# An antibody against the PH domain of glycosyltransferase 52

A single isoleucine stood out at this site. It sat on a target strand, where the starting antibody gathered hydrophobic side chains around it and hydrogen-bonded to its backbone. The target was the PH domain of UDP-sugar-dependent glycosyltransferase 52 from Dictyostelium discoideum.

Target sequence: DYVLENYLYKKGDFFWKKYWFVLTPDSISWYKSSILKETHYPNGTILLSKIVTVDKLDPEETGKPFCLQIMTNTSIHLIQLDTEPQLEHWYHEINRMQK

Starting Fv: VH: QITLKESGPTLVKPTQTLTLTCTVSGFDRYLNFVNWIRQPPGKALEWLGVILNRNLTFYNAAFMSRLTITKDNSKNQVVLTMNNMDPVDTATYYCARDTVRSGTIIIAYWGQGTLVTVSS VL: DIQMTQSPSSLSASVGDRVTITCKASQDISKYLAWYQQKPGKAPKLLIYDASKRYTGVPDRFSGSGYGTDFTFTISSLQPEDIATYFCQQLNTFTRTFGQGTKLEIK

Computed backbone of the complex, before any changes:
């Protein structure tokens, strides 16, 4: 049962790529497209229970507006939302659910 | 090009406070996470701590009572402060930067290291 | 607190030999194991991350394998420039524990 989903950009090693992101009470997952969600394993998953920090980043830090950084003990993920309200909504919902 | 350089070398007397500065350049602004790691002569590397975004820090429990890591973003500097130095703290001290490869945290960028000698 | 035990502590080998070093973690660290090369007077240099992935610019004679607690680092054909001390490190927790090191010499 999902809470939020949308196309968002995620930073790869060299380039930003667009993925379909799905936020559930337990995890954040991303797929190459919304159609592939039904028939494929996600390209990646972050368990909310593993999140150490969720930070909104200033445009000066990333060169792009509306960025969110999610860190676990072993990983760092940088994503870009489309608007400031969307950024605030995802930030709030992730923090609310991870405890 | 990402570079890190520790201040020093430093001679410190027992009980004094050590202060080391790591100057970081050529970095991705969102990944300026800096570790301090030391190596006593002929011994293993010891991780001391890391400073993340918003000055969030994690310390090795063995050192946390006398260790502080702070960050001055305006000068691209990270500062290690270690109180009550002892001759056993004689070591080469490194700063090293977290980065990301395929989503995974790695430590690929190290300073050249600086010798800290603690003697009376 | 996760302890990393390397074996052996030192070894000598001839140019062209296959060299194997092991690292054992006191707890499951999944794939989050790195291998470093350190030459005298120099900072460590990352060779392998995620147990098996070569970092940029690392020759393909260096490889790694393992998952969980038991990890292996291999130099497939030893070269003279590979004289160094090799360290493993776990990155599954923020207390990023190193092994004690393995000193490699050419005989």
């Amino acid at each position: 049962d999902y809470v939020l989903e949308n196309y968002l950009y995620k930073k790869g090693d060299f380039f930003w790529k667009k993925y379909w992101f799905v936020l559930t009470p337990d995890s954040i997952s991303w797929y190459k497209s919304s159609i592939l969600k039904e028939t494929h394993y996600p390209n990646g998953t972050i368990l909310l229970s593993k999140i150490v920090t969720v930070d909104k980043l200033d445009p000066e830090e990333t060169g792009k507006p509306f960025c969110l950084q999610i860190m676990t003990n072993t990983s760092i993920h940088l994503i870009q939302l489309d608007t400031e309200p969307q950024l605030e909504h995802w930030y709030h919902e992730i923090n609310r659910m991870q405890k | 090009q990402i570079t890190l350089k520790e201040s020093g070398p430093t001679l410190v007397k027992p009980t004094q406070t050590l202060t080391l500065t790591c100057t970081v350049s050529g970095f991705d602004r969102y990944l300026n996470f800096v570790n301090w790691i030391r190596q006593p002569p002929g011994k293993a590397l010891e991780w001391l701590g890391v400073i993340l975004n918003r000055n969030l820090t994690f310390y090795n429990a063995a050192f946390m009572s006398r260790l502080t890591i702070t960050k001055d973003n305006s000068k691209n500097q990270v500062v290690l402060t270690m109180n009550n130095m002892d001759p056993v703290d004689t070591a080469t001290y490194y700063c090293a930067r977290d980065t990301v490869r395929s989503g995974t945290i790695i430590i690929a960028y190290w300073g050249q290291g600086t010798l800290v000698t603690v003697s009376s | 607190d996760i302890q990393m035990t390397q074996s052996p502590s030192s070894l000598s080998a001839s140019v062209g030999d296959r060299v194997t070093i092991t690292c054992k973690a006191s707890q499951d660290i999944s794939k989050y194991l790195a291998w470093y090369q350190q030459k005298p007077g120099k900072a460590p240099k990352l060779l392998i991350y995620d147990a098996s992935k070569r970092y940029t610019g690392v020759p393909d004679r260096f490889s790694g394998s393992g998952y969980g607690t038991d990890f292996t680092f291999t130099i497939s054909s030893l070269q003279p420039e590979d004289i160094a001390t090799y360290f493993c490190q776990q990155l599954n927790t923020f207390t990023r524990t190193f092994g004690q090191g393995t000193k490699l010499e050419i005989k």

Every structure and binding verdict here came from prediction, not measurement. Numbering runs sequentially along each chain and follows no antibody scheme.

That isoleucine, target Ile76, met heavy Leu31, Phe33, Val100 and Ile105. Nearby, target Met71 lay against heavy Phe33, heavy Leu52 and light Phe94, while heavy Tyr30 rested on target Leu57, Glu61, Thr62 and Leu78.

## The heavy-chain loops

Round 1 combined heavy F58I, V100W and S102V, after which the binder was predicted to hold the target far more loosely than the starting design did. Originally, heavy Phe58 grazed target Val52, heavy Val100 leaned on target Ile76, and heavy Ser102 made a backbone hydrogen bond to target Asp13. The variant could not be placed reliably. A bulky tryptophan may have crowded CDR-H3, but no single swap could be blamed.

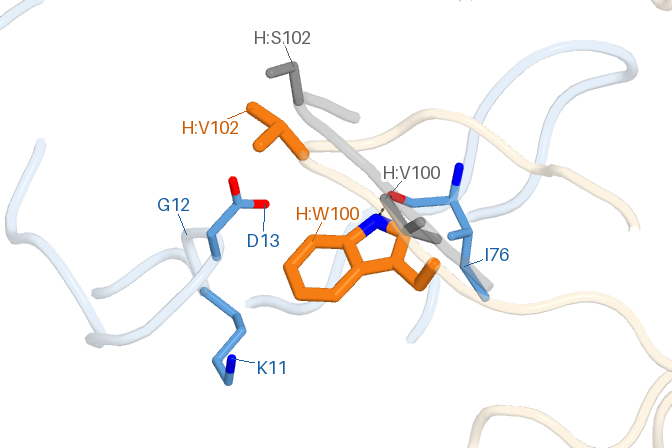
Heavy V100W and S102V, with old side chains in gray, new ones in orange, and target Lys11, Gly12, Asp13 and Ile76 in blue. Here and below, any dashes link polar atoms that lie close in one sampled model; the text counts only contacts that most of the models share.

Carrying heavy F58M in round 2, the binder formed a weaker predicted interaction than the running best. Methionine brushed target Val52 just as phenylalanine had, but elsewhere in CDR-H2, heavy Asn53 lost its hydrogen bond to target Gln69. The rigid ring may have helped brace the loop.

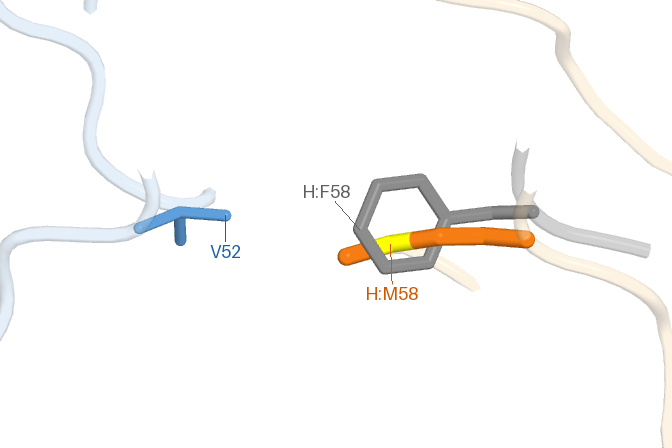
Heavy F58M beside target Val52.

In round 3, the heavy F33Y variant was predicted to bind about as favorably as the running best. The CDR-H1 ring stayed against target Met71 and Ile76, and the tyrosine added a hydrogen bond to target Gln69. Heavy Asn53 lost its own bond to that glutamine, so the exchange was probably even. Phenylalanine stayed.

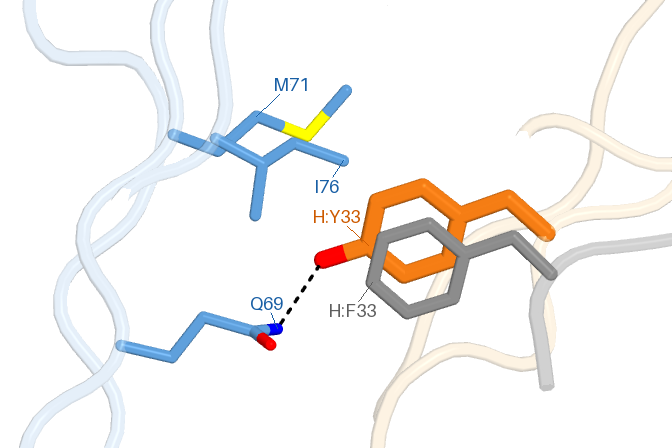
Heavy F33Y with target Gln69, Met71 and Ile76.

## CDR-L3 beside target Asn73

After light F94V in round 4, the binder was expected to hold on about as tightly as the running best. Phenylalanine had spanned target Val52, Met71 and Asn73, whereas the shorter valine reached only Asn73. The extra hydrophobic contact apparently counted for little, and the swap was not kept.

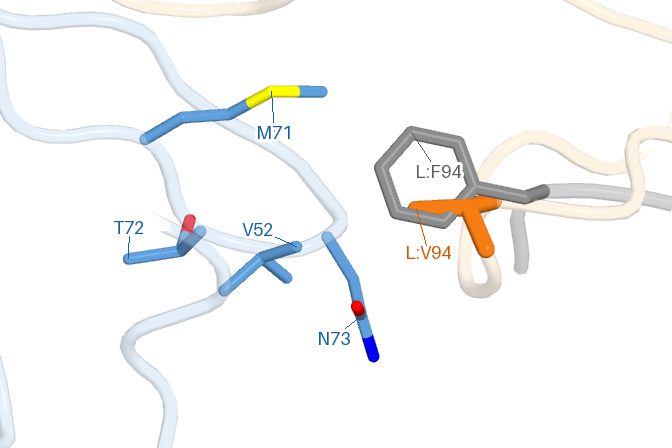
Light F94V with target Val52, Met71, Thr72 and Asn73.

With light F94Y in round 5, the computed interaction roughly matched that of the running best. Tyrosine kept the contact with target Asn73 but traded Val52 and Met71 for a hydrogen bond to the target's Thr72 backbone. The position seemed tolerant of changes in size and polarity, and the starting design remained the running best.

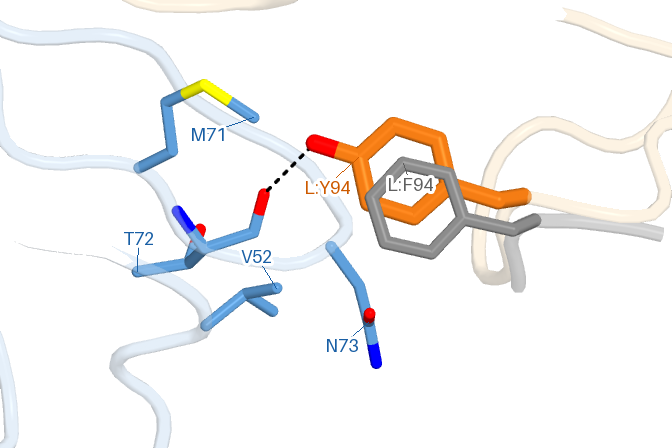
Light F94Y with target Val52, Met71, Thr72 and Asn73.

## CDR-H2 between target Asp55 and Met71

The heavy R54G variant of round 6 was predicted to bind less favorably than the running best. Arginine's salt bridge to target Asp55 gave way to a backbone hydrogen bond to target Glu61, and the surroundings rearranged. Heavy Tyr30 left target Leu57 and Thr62 for Lys11 and lost its backbone bond to target Gln69, while heavy Asn53 and Leu56 picked up target Leu57 and Thr53, respectively. The new packing presumably could not repay the lost charge and glycine's added flexibility.

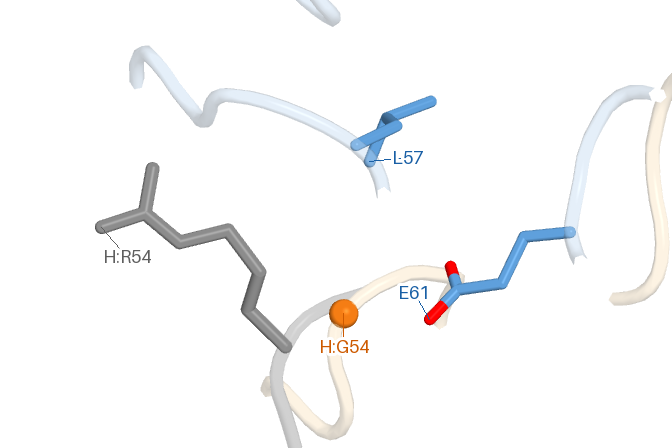
Heavy R54G near target Leu57 and Glu61, with the old binder laid onto the new pose.

Round 7 made heavy L52I, and the modelled grip was looser than that of the running best. Both isomers touched target Met71. With isoleucine, however, heavy Tyr30 moved from target Leu57 to Lys11, and both it and heavy Asn53 lost their hydrogen bonds to target Gln69. Branching closer to the backbone may have nudged the neighboring loops.

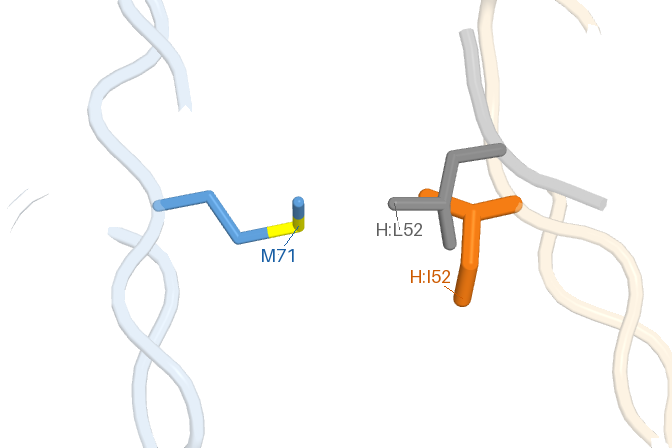
Heavy L52I beside target Met71.

Carrying heavy R54Q in round 8, the binder made a weaker computed interaction than the running best. Glutamine still reached target Asp55, but with a hydrogen bond in place of a salt bridge, and heavy Tyr30 and Asn53 again released target Gln69. Together with the glycine result, this suggested that the acidic patch favored a positive charge. None of these CDR-H2 swaps went forward.

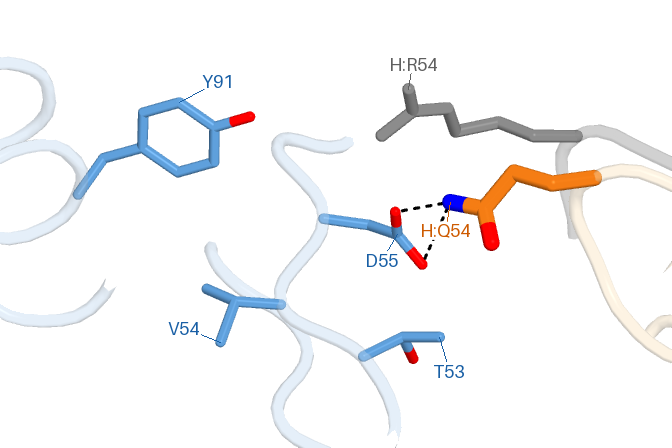
Heavy R54Q with target Thr53, Val54, Asp55 and Tyr91.

## CDR-H3 and CDR-H1 around target Ile76

In round 9, the heavy G103D variant was predicted to bind more favorably than the running best. Glycine had offered only a backbone-to-backbone hydrogen bond with target Ile76. Aspartate preserved it, settled against target His77 and formed a salt bridge with target Lys10. Pairing that lysine without breaking the main-chain bond probably explained the gain, and this design became the running best.

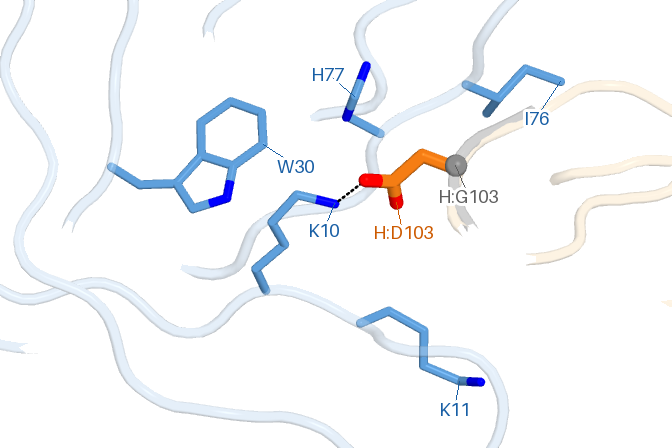
Heavy G103D with target Lys10, Lys11, Trp30, Ile76 and His77.

After heavy L31W in round 10, the binder was predicted to hold on more loosely than the running best. Tryptophan touched target Ile76 as leucine had, but adjacent heavy Tyr30 lost its contact with target Leu57 and its backbone bond to target Gln69. The indole may have been too large to fit without disturbing its neighbor, and leucine stayed.

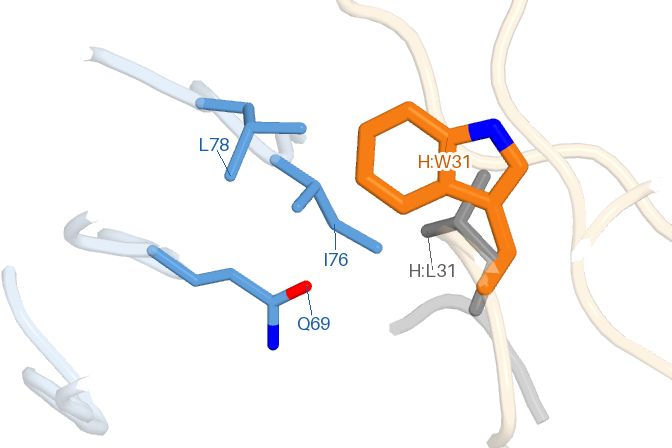
Heavy L31W with target Gln69, Ile76 and Leu78.

With heavy D103V in round 11, the modelled interaction was weaker than that of the running best. Valine kept the backbone bond to target Ile76 and lay against target Ser75 and His77, but the salt bridge to Lys10 was gone. Heavy Tyr30, heavy Leu52 and light Phe94 also lost contacts with target Gln69, Met71 and Val52, respectively. Packing alone seemed a poor substitute for charge, and aspartate was retained.

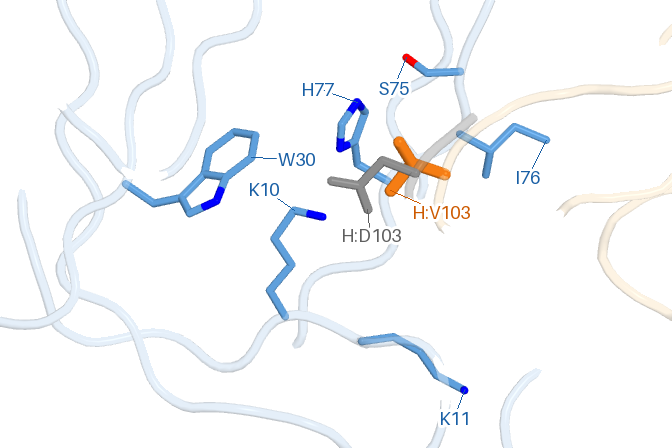
Heavy D103V with target Lys10, Ser75, Ile76 and His77.

Round 12 brought heavy F33I, and the variant's computed binding was more favorable than that of the running best. Phenylalanine had touched target Met71 and Ile76, while isoleucine touched only Met71, so the contacts did not explain the gain. Perhaps a smaller aliphatic group fitted more comfortably than either aromatic ring. The swap was carried forward.

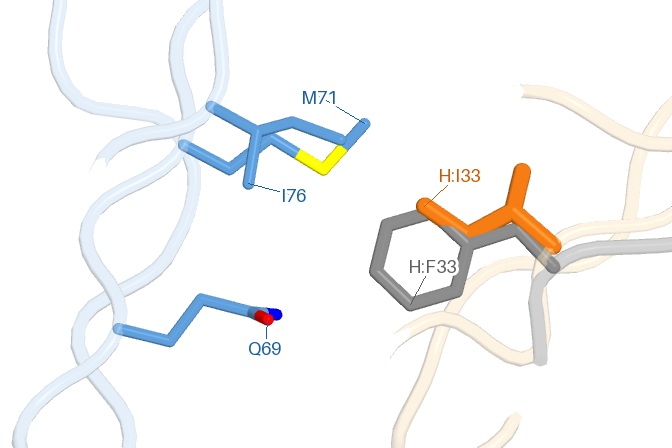
Heavy F33I with target Gln69, Met71 and Ile76.

After heavy V34T in round 13, the predicted hold was about as tight as that of the running best. Neither of these similarly shaped side chains made lasting contact with the target from this CDR-H1 position, and valine stayed.

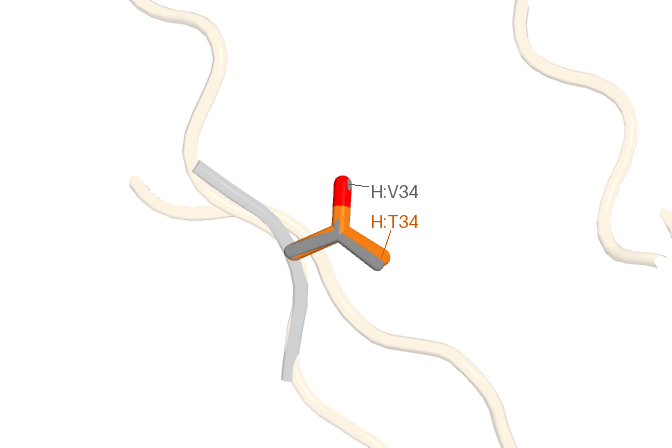
Heavy V34T, with no target residue close enough to draw.

## The loops facing target Thr74

Carrying heavy T104S with light N92Y and T93N in round 14, the binder formed a stronger predicted interaction than the running best. In CDR-H3, threonine had skimmed target Thr74, and serine skimmed Ser75 as well. In CDR-L3, position 92 only brushed target Asn73 and Thr74 before and after, while position 93 gained a faint contact with Asn73. Such marginal contacts did not explain the improvement, and no swap could be credited alone. All three were kept.

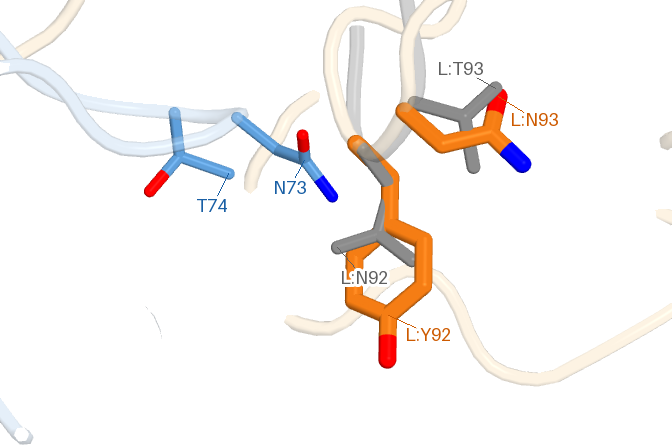
Light N92Y and T93N beside target Asn73 and Thr74.

In round 15, the light Y32L variant was predicted to bind far less favorably than the running best. Leucine in CDR-L1 still rested on target Thr74, as tyrosine had, although heavy Asn53 lost its hydrogen bond to target Gln69. That hardly accounted for so large a drop. The broad aromatic ring may have supported the surrounding loops, and it was retained.

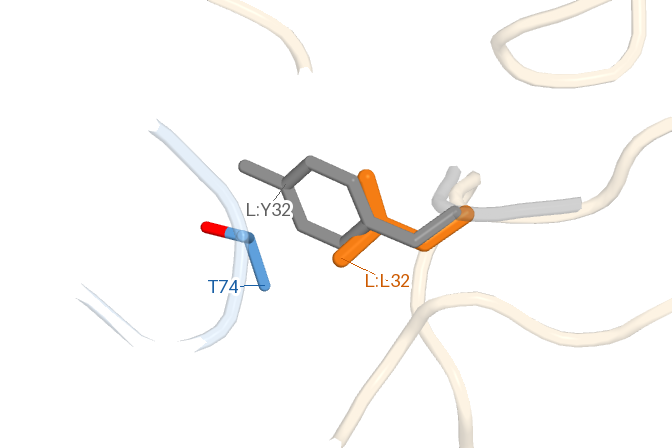
Light Y32L beside target Thr74.

## The whole interface

The best design overall came from round 14. It carried heavy F33I, G103D and T104S with light N92Y and T93N, and was predicted to bind far better than the start, through a confidently modelled interface.

Final Fv: VH: QITLKESGPTLVKPTQTLTLTCTVSGFDRYLNIVNWIRQPPGKALEWLGVILNRNLTFYNAAFMSRLTITKDNSKNQVVLTMNNMDPVDTATYYCARDTVRSDSIIIAYWGQGTLVTVSS VL: DIQMTQSPSSLSASVGDRVTITCKASQDISKYLAWYQQKPGKAPKLLIYDASKRYTGVPDRFSGSGYGTDFTFTISSLQPEDIATYFCQQLYNFTRTFGQGTKLEIK

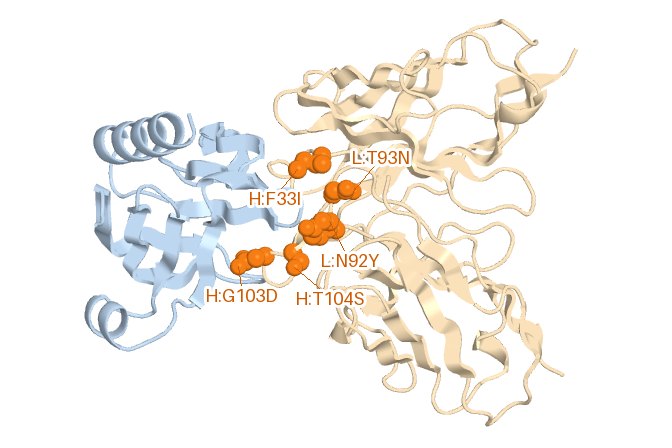
The final complex, with the target in pale blue, the binder in pale orange and the side chains that differ from the start as orange spheres.

The predictions favored a hydrophobic center of moderately sized side chains, with heavy Leu31, Val100 and Ile105 on target Ile76, and heavy Ile33 and Leu52 on target Met71. Backbone hydrogen bonds from heavy Ser102, Asp103 and Ile105 fastened CDR-H3 to target Asp13, Ile76 and Thr74. Heavy Tyr30 covered the patch around target Leu57 and heavy Asn53 bonded to target Gln69, though neither was ever swapped.

Around that center, they favored complementary charges: an aspartate at heavy 103 for target Lys10, and an arginine at heavy 54, which in the final model paired with target Glu61 instead of Asp55 and bonded to the target's Lys56 backbone. Aromatic rings were preferred at heavy 58 and especially light 32, whereas light 94 was forgiving. The changes to avoid, on these predictions, were removing either charge or either of those rings, putting a tryptophan at heavy 31, and branching heavy 52 close to the backbone.